The starting design is a nanobody that sits across the strands of its target, a protein of unassigned function from Alphaproteobacteria. Nothing here is measured: the structures are computed, and the effect of each change is inferred from them.

Target sequence: MPYTLQRLAAGSYDLLLDGDVVGSVVRSLSKGGDVRGWYAELLEAAPPLPAPFTQEAHRFDTLDDTLAWLGGAQIEGGV

Starting design: DVQLVESGGGLVQPGGSLRLSCAASGFTSSIRYMGWFRQAPGKEREFIGAIRLKLGIIYYAVSEKGRFTISRDNSKNTLYLQMNSLRPEDTAVYYCAADTRGPNPLVASGYDYWGQGTLVTVSS

Here is the predicted structure of the unmutated complex.
Amino acid sequence: MPYTLQRLAAGSYDLLLDGDVVGSVVRSLSKGGDVRGWYAELLEAAPPLPAPFTQEAHRFDTLDDTLAWLGGAQIEGGV
Amino acid sequence: DVQLVESGGGLVQPGGSLRLSCAASGFTSSIRYMGWFRQAPGKEREFIGAIRLKLGIIYYAVSEKGRFTISRDNSKNTLYLQMNSLRPEDTAVYYCAADTRGPNPLVASGYDYWGQGTLVTVSS
Repeated sequence: MPYTLQRLAAGSYDLLLDGDVVGSVVRSLSKGGDVRGWYAELLEAAPPLPAPFTQEAHRFDTLDDTLAWLGGAQIEGGV
Repeated sequence: DVQLVESGGGLVQPGGSLRLSCAASGFTSSIRYMGWFRQAPGKEREFIGAIRLKLGIIYYAVSEKGRFTISRDNSKNTLYLQMNSLRPEDTAVYYCAADTRGPNPLVASGYDYWGQGTLVTVSS
């Protein structure tokens, strides 16, 4: 089943699987405002983890890398 | 259950500094995120920054432009907010919050435990 992201705020998304919030994708900014990375994180780290997760959180350089890693996850529009 | 106690608020002159503390107690091993928010009179509660305790990941709001620093002690039971170059518009009640169930640190609705708040007044 594909993941989707629902924007909560700039750089902050709920991560949904089959309509349920299972985690988040969130941009980490430095105190100066530079992007340190993007973290995909699960609410529950108890096995079995939903693919492609192998641990509680995974870091990526960009949102696009994160979406691709999630199997082409789509961001739900404001529609 | 988790209890949060803020301290360090007070009156400070513009350009000054304050360090706020938030001591957490109770089931602190269940905490995913601890964060700071503030609310000025007549305004909505505003995100300042948060830390993912287990992983050490820190998230800042864009608007602070480096004036505020979040840190913690090694025990992970106390969260700090160092505020420098304070301005009158920083006057607000500052809240510590903890999230044990939600996945997302940037929004107030994701936090299930809140301190009572500590007032910071910046005036000449």

Numbering is sequential along each chain, not by an antibody scheme, and residues are the binder's unless assigned to the target. In CDR1 and CDR2, Arg32, Arg52 and Lys54 form salt bridges with an acidic patch, target Glu41 and Glu56. Ile58, Tyr59 and nearby framework residues lie along target Val26 to Lys31. CDR3 covers target Leu8, Ser12, Ser24 and Val26.

## Asn104Phe

Problem: Which better describes Asn104Phe, a stronger predicted binder than its parent, the starting design, or a weaker one?

Solution: A much weaker one, by prediction. In CDR3, Asn104 rests against target Leu8 and hydrogen-bonds to target Ser12 and the backbone of target Tyr13. Phenylalanine cannot supply these bonds, which may be why no reliable pose emerges.

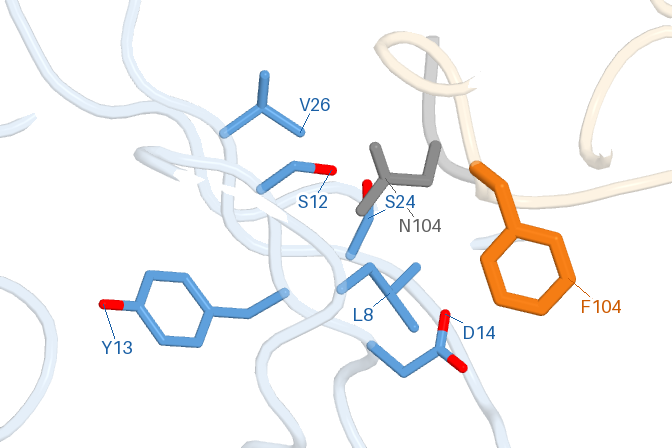
Asn104Phe near target Leu8, Ser12 and Tyr13, with the old side chain gray, the new one orange and the target's residues blue. These views use one predicted model apiece and draw its polar contacts as dashes; the text goes by what most predictions agree on, which may be fewer bonds.

## Asn104Leu

Problem: Would Asn104Leu be predicted to bind less well than the parent?

Solution: Yes, far weaker binding is predicted, and the binder's placement is uncertain. Leucine is about as large as asparagine, so lost polarity is a likelier cause than bulk.

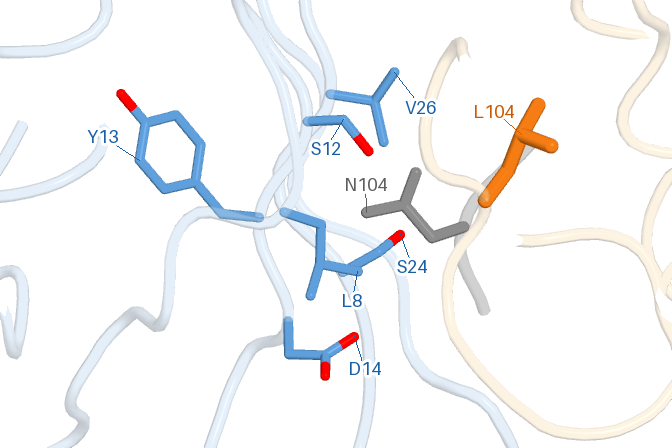
Asn104Leu beside target Leu8, Ser12 and Tyr13.

## Asn104Ser

Problem: Is Asn104Ser predicted to bind more tightly than the parent?

Solution: No, less tightly, though the predicted loss is milder than with the hydrophobic replacements. The pose is again uncertain. Serine is polar but may be too short to reproduce asparagine's contacts.

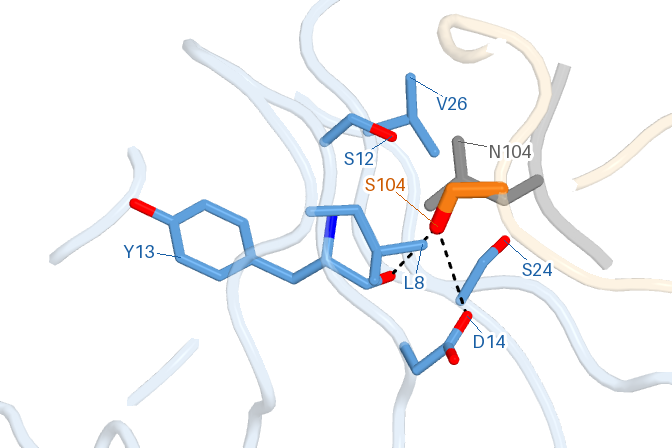
Asn104Ser with target Ser12, Tyr13 and Asp14.

## Pro103Gln

Problem: Pro103Gln would impair predicted recognition of the target. True?

Solution: True, recognition is expected to suffer. Pro103 in CDR3 nestles against target Gly23, Ser24 and Leu43, and its backbone hydrogen-bonds to that serine. Glutamine gives no dependable pose; a polar side chain may suit this partly hydrophobic spot poorly.

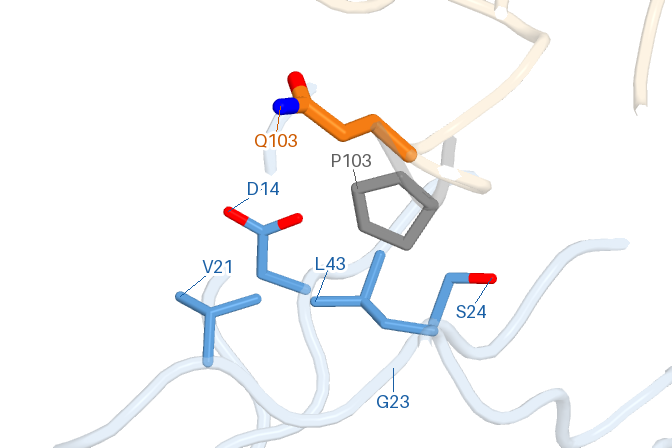
Pro103Gln near target Gly23, Ser24 and Leu43.

## Arg52Val

Problem: Is Arg52Val better described as a stronger or a weaker predicted binder than the parent?

Solution: A weaker one, as modelled. Arg52 in CDR2 forms salt bridges with both target Glu41 and Glu56. Short, uncharged valine can form neither, which plausibly explains why the complex becomes ill-defined.

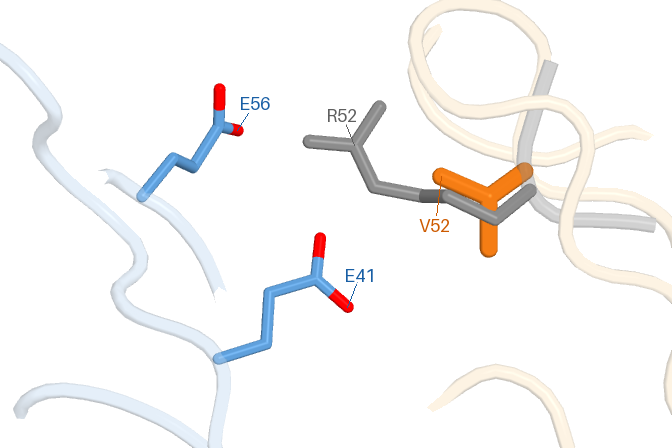
Arg52Val with target Glu41 and Glu56.

## Leu106Trp

Problem: Should Leu106Trp be expected to bind less well than the parent?

Solution: Yes, much weaker binding is expected. Leu106 in CDR3 fits against target Ser12 and Val26. Tryptophan yields no trustworthy pose, perhaps because its double ring is too large for that space.

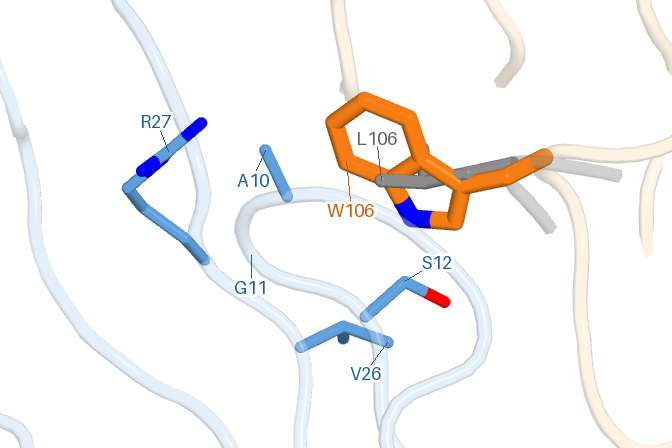
Leu106Trp beside target Gly11, Ser12 and Val26.

## Tyr59Gly

Problem: Does Tyr59Gly bind more tightly than the parent in the prediction?

Solution: No, its predicted hold is far looser. Tyr59 in CDR2 lies across target Val26, Arg27 and Ser28. Glycine removes that broad packing surface and adds backbone flexibility, either of which could account for the unsettled pose.

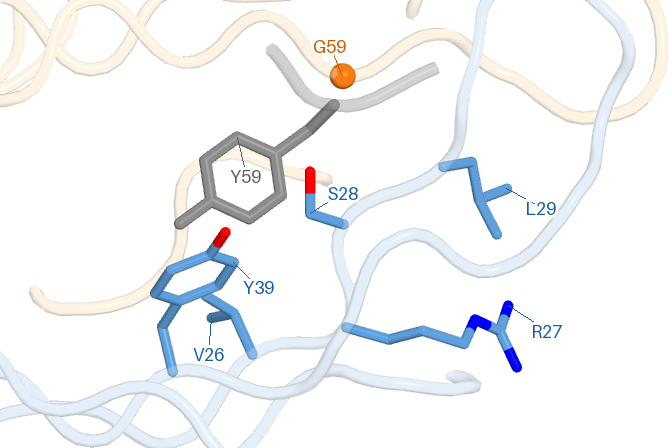
Tyr59Gly with target Val26, Arg27 and Ser28.

## Arg32Tyr

Problem: Arg32Tyr would harm modelled recognition. True?

Solution: True, and the predicted harm is large. Arg32 in CDR1 pairs with target Glu41, touches target Leu43 and hydrogen-bonds to that leucine's backbone. With tyrosine the binder cannot be placed reliably, suggesting that arginine's charge or flexible reach matters.

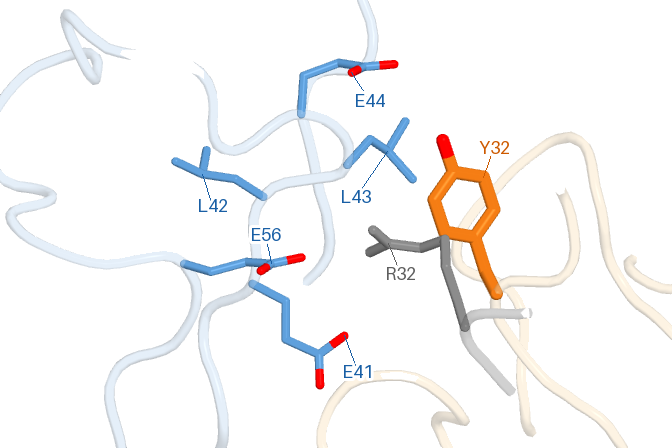
Arg32Tyr near target Glu41, Leu42 and Leu43.

## Ile58Tyr

Problem: Which fits Ile58Tyr, stronger predicted binding than the parent or weaker?

Solution: Stronger predicted binding. Position 58 in CDR2 keeps its backbone hydrogen bond to target Ser28. Framework Tyr60 gains packing and a backbone-to-backbone hydrogen bond with target Leu29, while Arg32 stops packing against target Leu43. The new ring adds no contact of its own, so the benefit may be indirect, through better strand alignment. This variant becomes the parent.

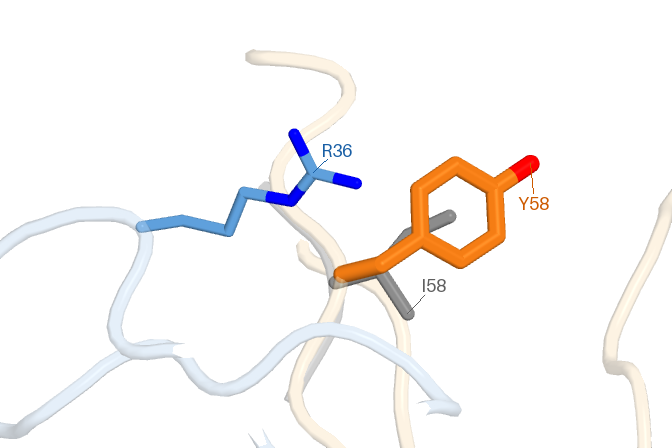
Ile58Tyr with target Arg36.

## Lys54Arg/Asn104His

Problem: Would Lys54Arg/Asn104His be predicted to bind less well than the new parent?

Solution: Yes, far weaker binding is predicted. Arg54 preserves the salt bridge to target Glu56. His104 still touches target Leu8 but trades asparagine's hydrogen bonds for one to target Asp14. Target Glu41 gains a hydrogen bond from Tyr59 yet loses its salt bridge with Arg32 and its packing with Arg52. These losses may matter, but this variant alone cannot assign blame to either substitution.

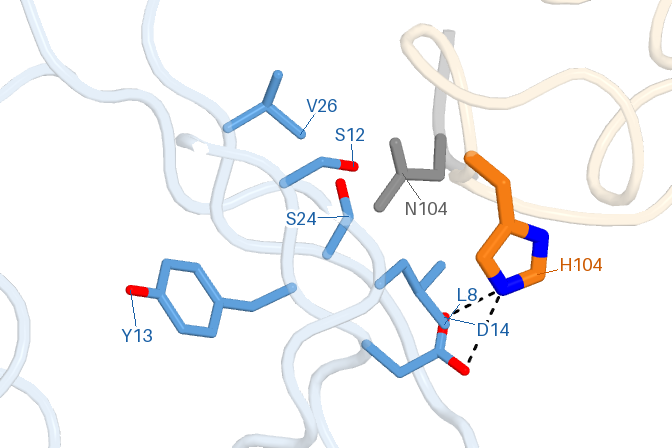
Asn104His near target Leu8, Ser12 and Asp14.

## Leu55Met/Leu106His

Problem: Is Leu55Met/Leu106His computed to bind more tightly than the parent?

Solution: No, its computed binding is weaker. In CDR2, Leu55 only grazes target Ala57, whereas methionine lies against both target Glu56 and Ala57. His106 keeps contact with target Ser12 but loses target Val26. That lost hydrophobic contact may outweigh methionine's gain, though the two effects are not separated.

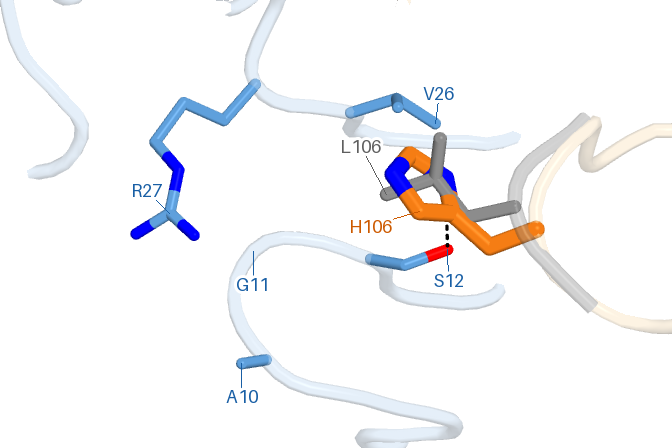
Leu106His beside target Ser12 and Val26.

## Arg101Pro/Leu106Ser

Problem: Arg101Pro/Leu106Ser would impair predicted recognition. True?

Solution: True, a severe impairment is predicted, with no well-defined pose. Arg101 only brushes target Leu43, but proline could distort CDR3, and serine lacks leucine's hydrophobic surface for target Val26. Either or both could be responsible.

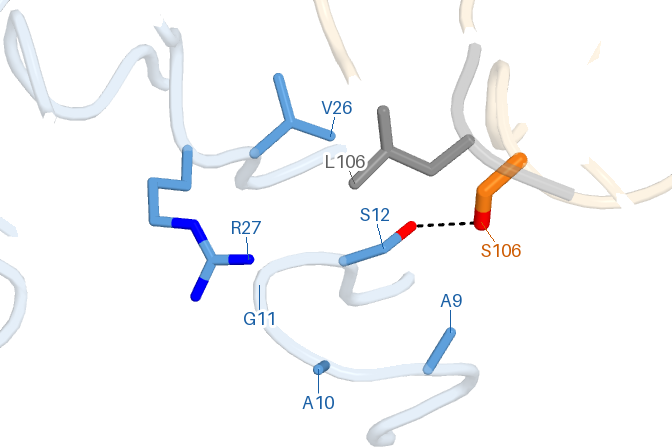
Leu106Ser with target Ala10, Ser12 and Val26.

## Lys54Arg/Asn104Arg

Problem: Is Lys54Arg/Asn104Arg a stronger or a weaker predicted binder than the parent?

Solution: A stronger one, by prediction. Arg54 again pairs with target Glu56. Arg104 stays against target Leu8 and replaces asparagine's hydrogen bonds with a salt bridge to target Asp14, while Val107 loses contact with target Leu8.

This variant differs from Lys54Arg/Asn104His only at 104, so arginine outperforms histidine there, probably because its length and positive charge suit the aspartate. What Lys54Arg contributes remains unknown. Both substitutions join the parent.

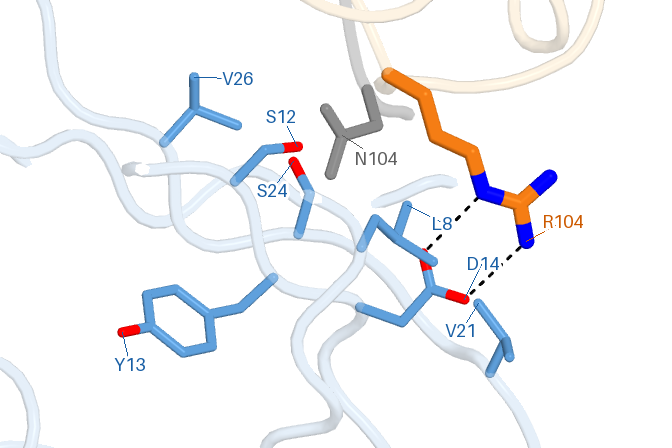
Asn104Arg near target Leu8, Ser12 and Asp14.

## Pro103Leu

Problem: Should Pro103Leu be expected to bind less well than this parent?

Solution: No, better binding is expected. The parent's proline touches target Gly23, Ser24 and Glu41. Leucine keeps the backbone hydrogen bond to target Ser24 and lies against target Glu41, Leu42 and Leu43. Arg32 loses its salt bridge to target Glu41 and a hydrogen bond to the backbone of target Leu42. Hydrophobic packing, for which glutamine is less suited, seems to repay that cost. Pro103Leu is carried forward.

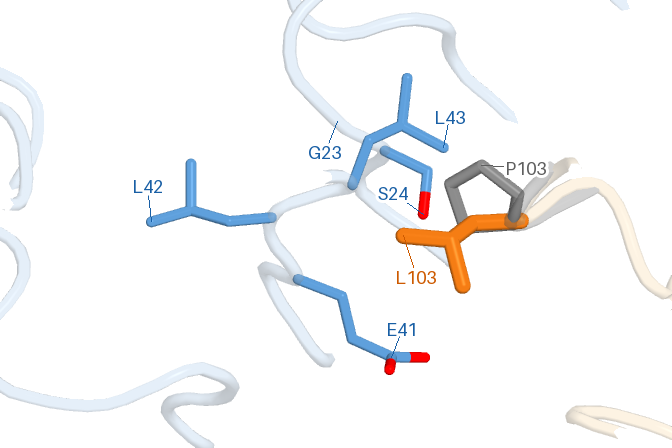
Pro103Leu with target Ser24, Glu41, Leu42 and Leu43.

## Arg32Val/Tyr59Val

Problem: Is Arg32Val/Tyr59Val modelled to bind more tightly than the parent?

Solution: No, its modelled binding is far weaker, and no convincing pose appears. Valine's side chain cannot make Arg32's remaining hydrogen bond to the backbone of target Leu43, and probably cannot span target Val26 to Ser28 as Tyr59 does. Both positions are sensitive when changed alone, so both may contribute.

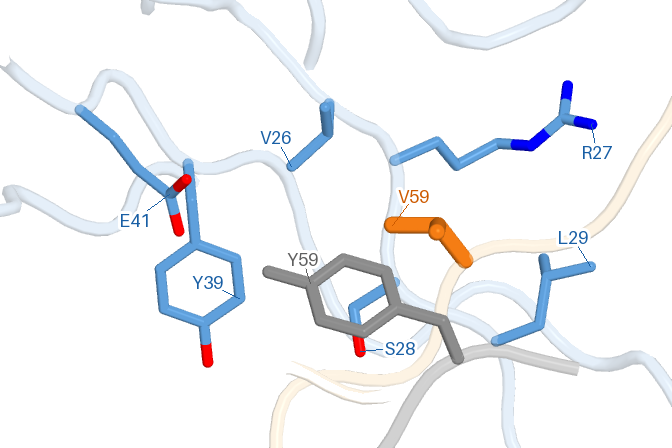
Tyr59Val beside target Val26, Arg27 and Ser28.

## Leu106Ala

Problem: Leu106Ala would weaken computed recognition. True?

Solution: True, predicted recognition falls sharply. Leucine reaches target Ser12 and Val26, whereas alanine makes no consistent contact. Together with the tryptophan result, this suggests a need for a medium-sized hydrophobic side chain.

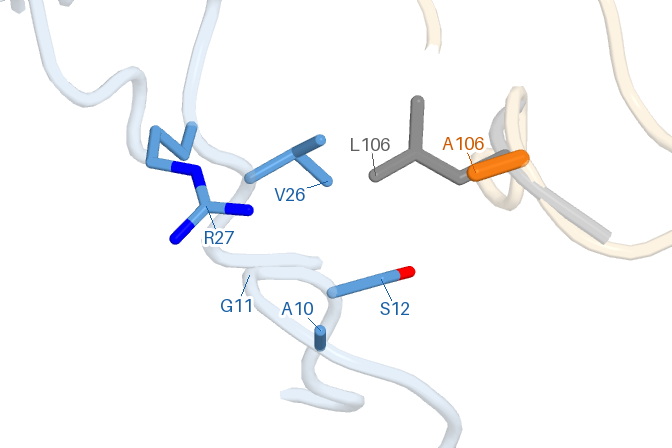
Leu106Ala near target Ser12 and Val26.

## The resulting design

The best design overall carries Lys54Arg/Ile58Tyr/Pro103Leu/Asn104Arg. Its interface is confidently modelled, and it is predicted to bind far better than the start.

Final design: DVQLVESGGGLVQPGGSLRLSCAASGFTSSIRYMGWFRQAPGKEREFIGAIRLRLGIYYYAVSEKGRFTISRDNSKNTLYLQMNSLRPEDTAVYYCAADTRGLRPLVASGYDYWGQGTLVTVSS

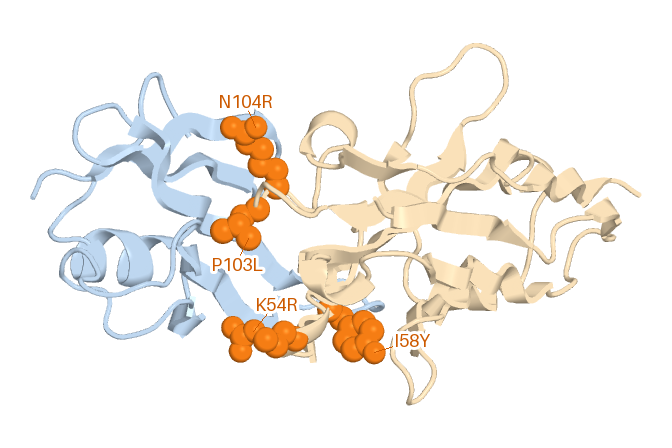
The whole final complex, with the target pale blue, the binder pale orange and side chains that differ from the start as orange spheres.

The predictions favor a binder that meets target Glu41 and Glu56 with positive side chains at 52 and 54, and keeps Arg32 for the backbone of target Leu43. Along target Val26 to Lys31, they favor tyrosines at 58 and 59, with backbone hydrogen bonds continuing into the framework. In CDR3, they favor leucine at 103 against target Leu42 and Leu43, arginine at 104 opposite target Asp14 (seen only alongside Arg54), and leucine at 106 against target Val26.

They argue against giving up arginine at 32 or 52, stripping the ring from 59, placing glutamine at 103 or a hydrophobic or very short side chain at 104, and making 106 much larger or smaller. Histidine at 104 and polar residues at 106 also look unfavorable, though that evidence comes from paired substitutions.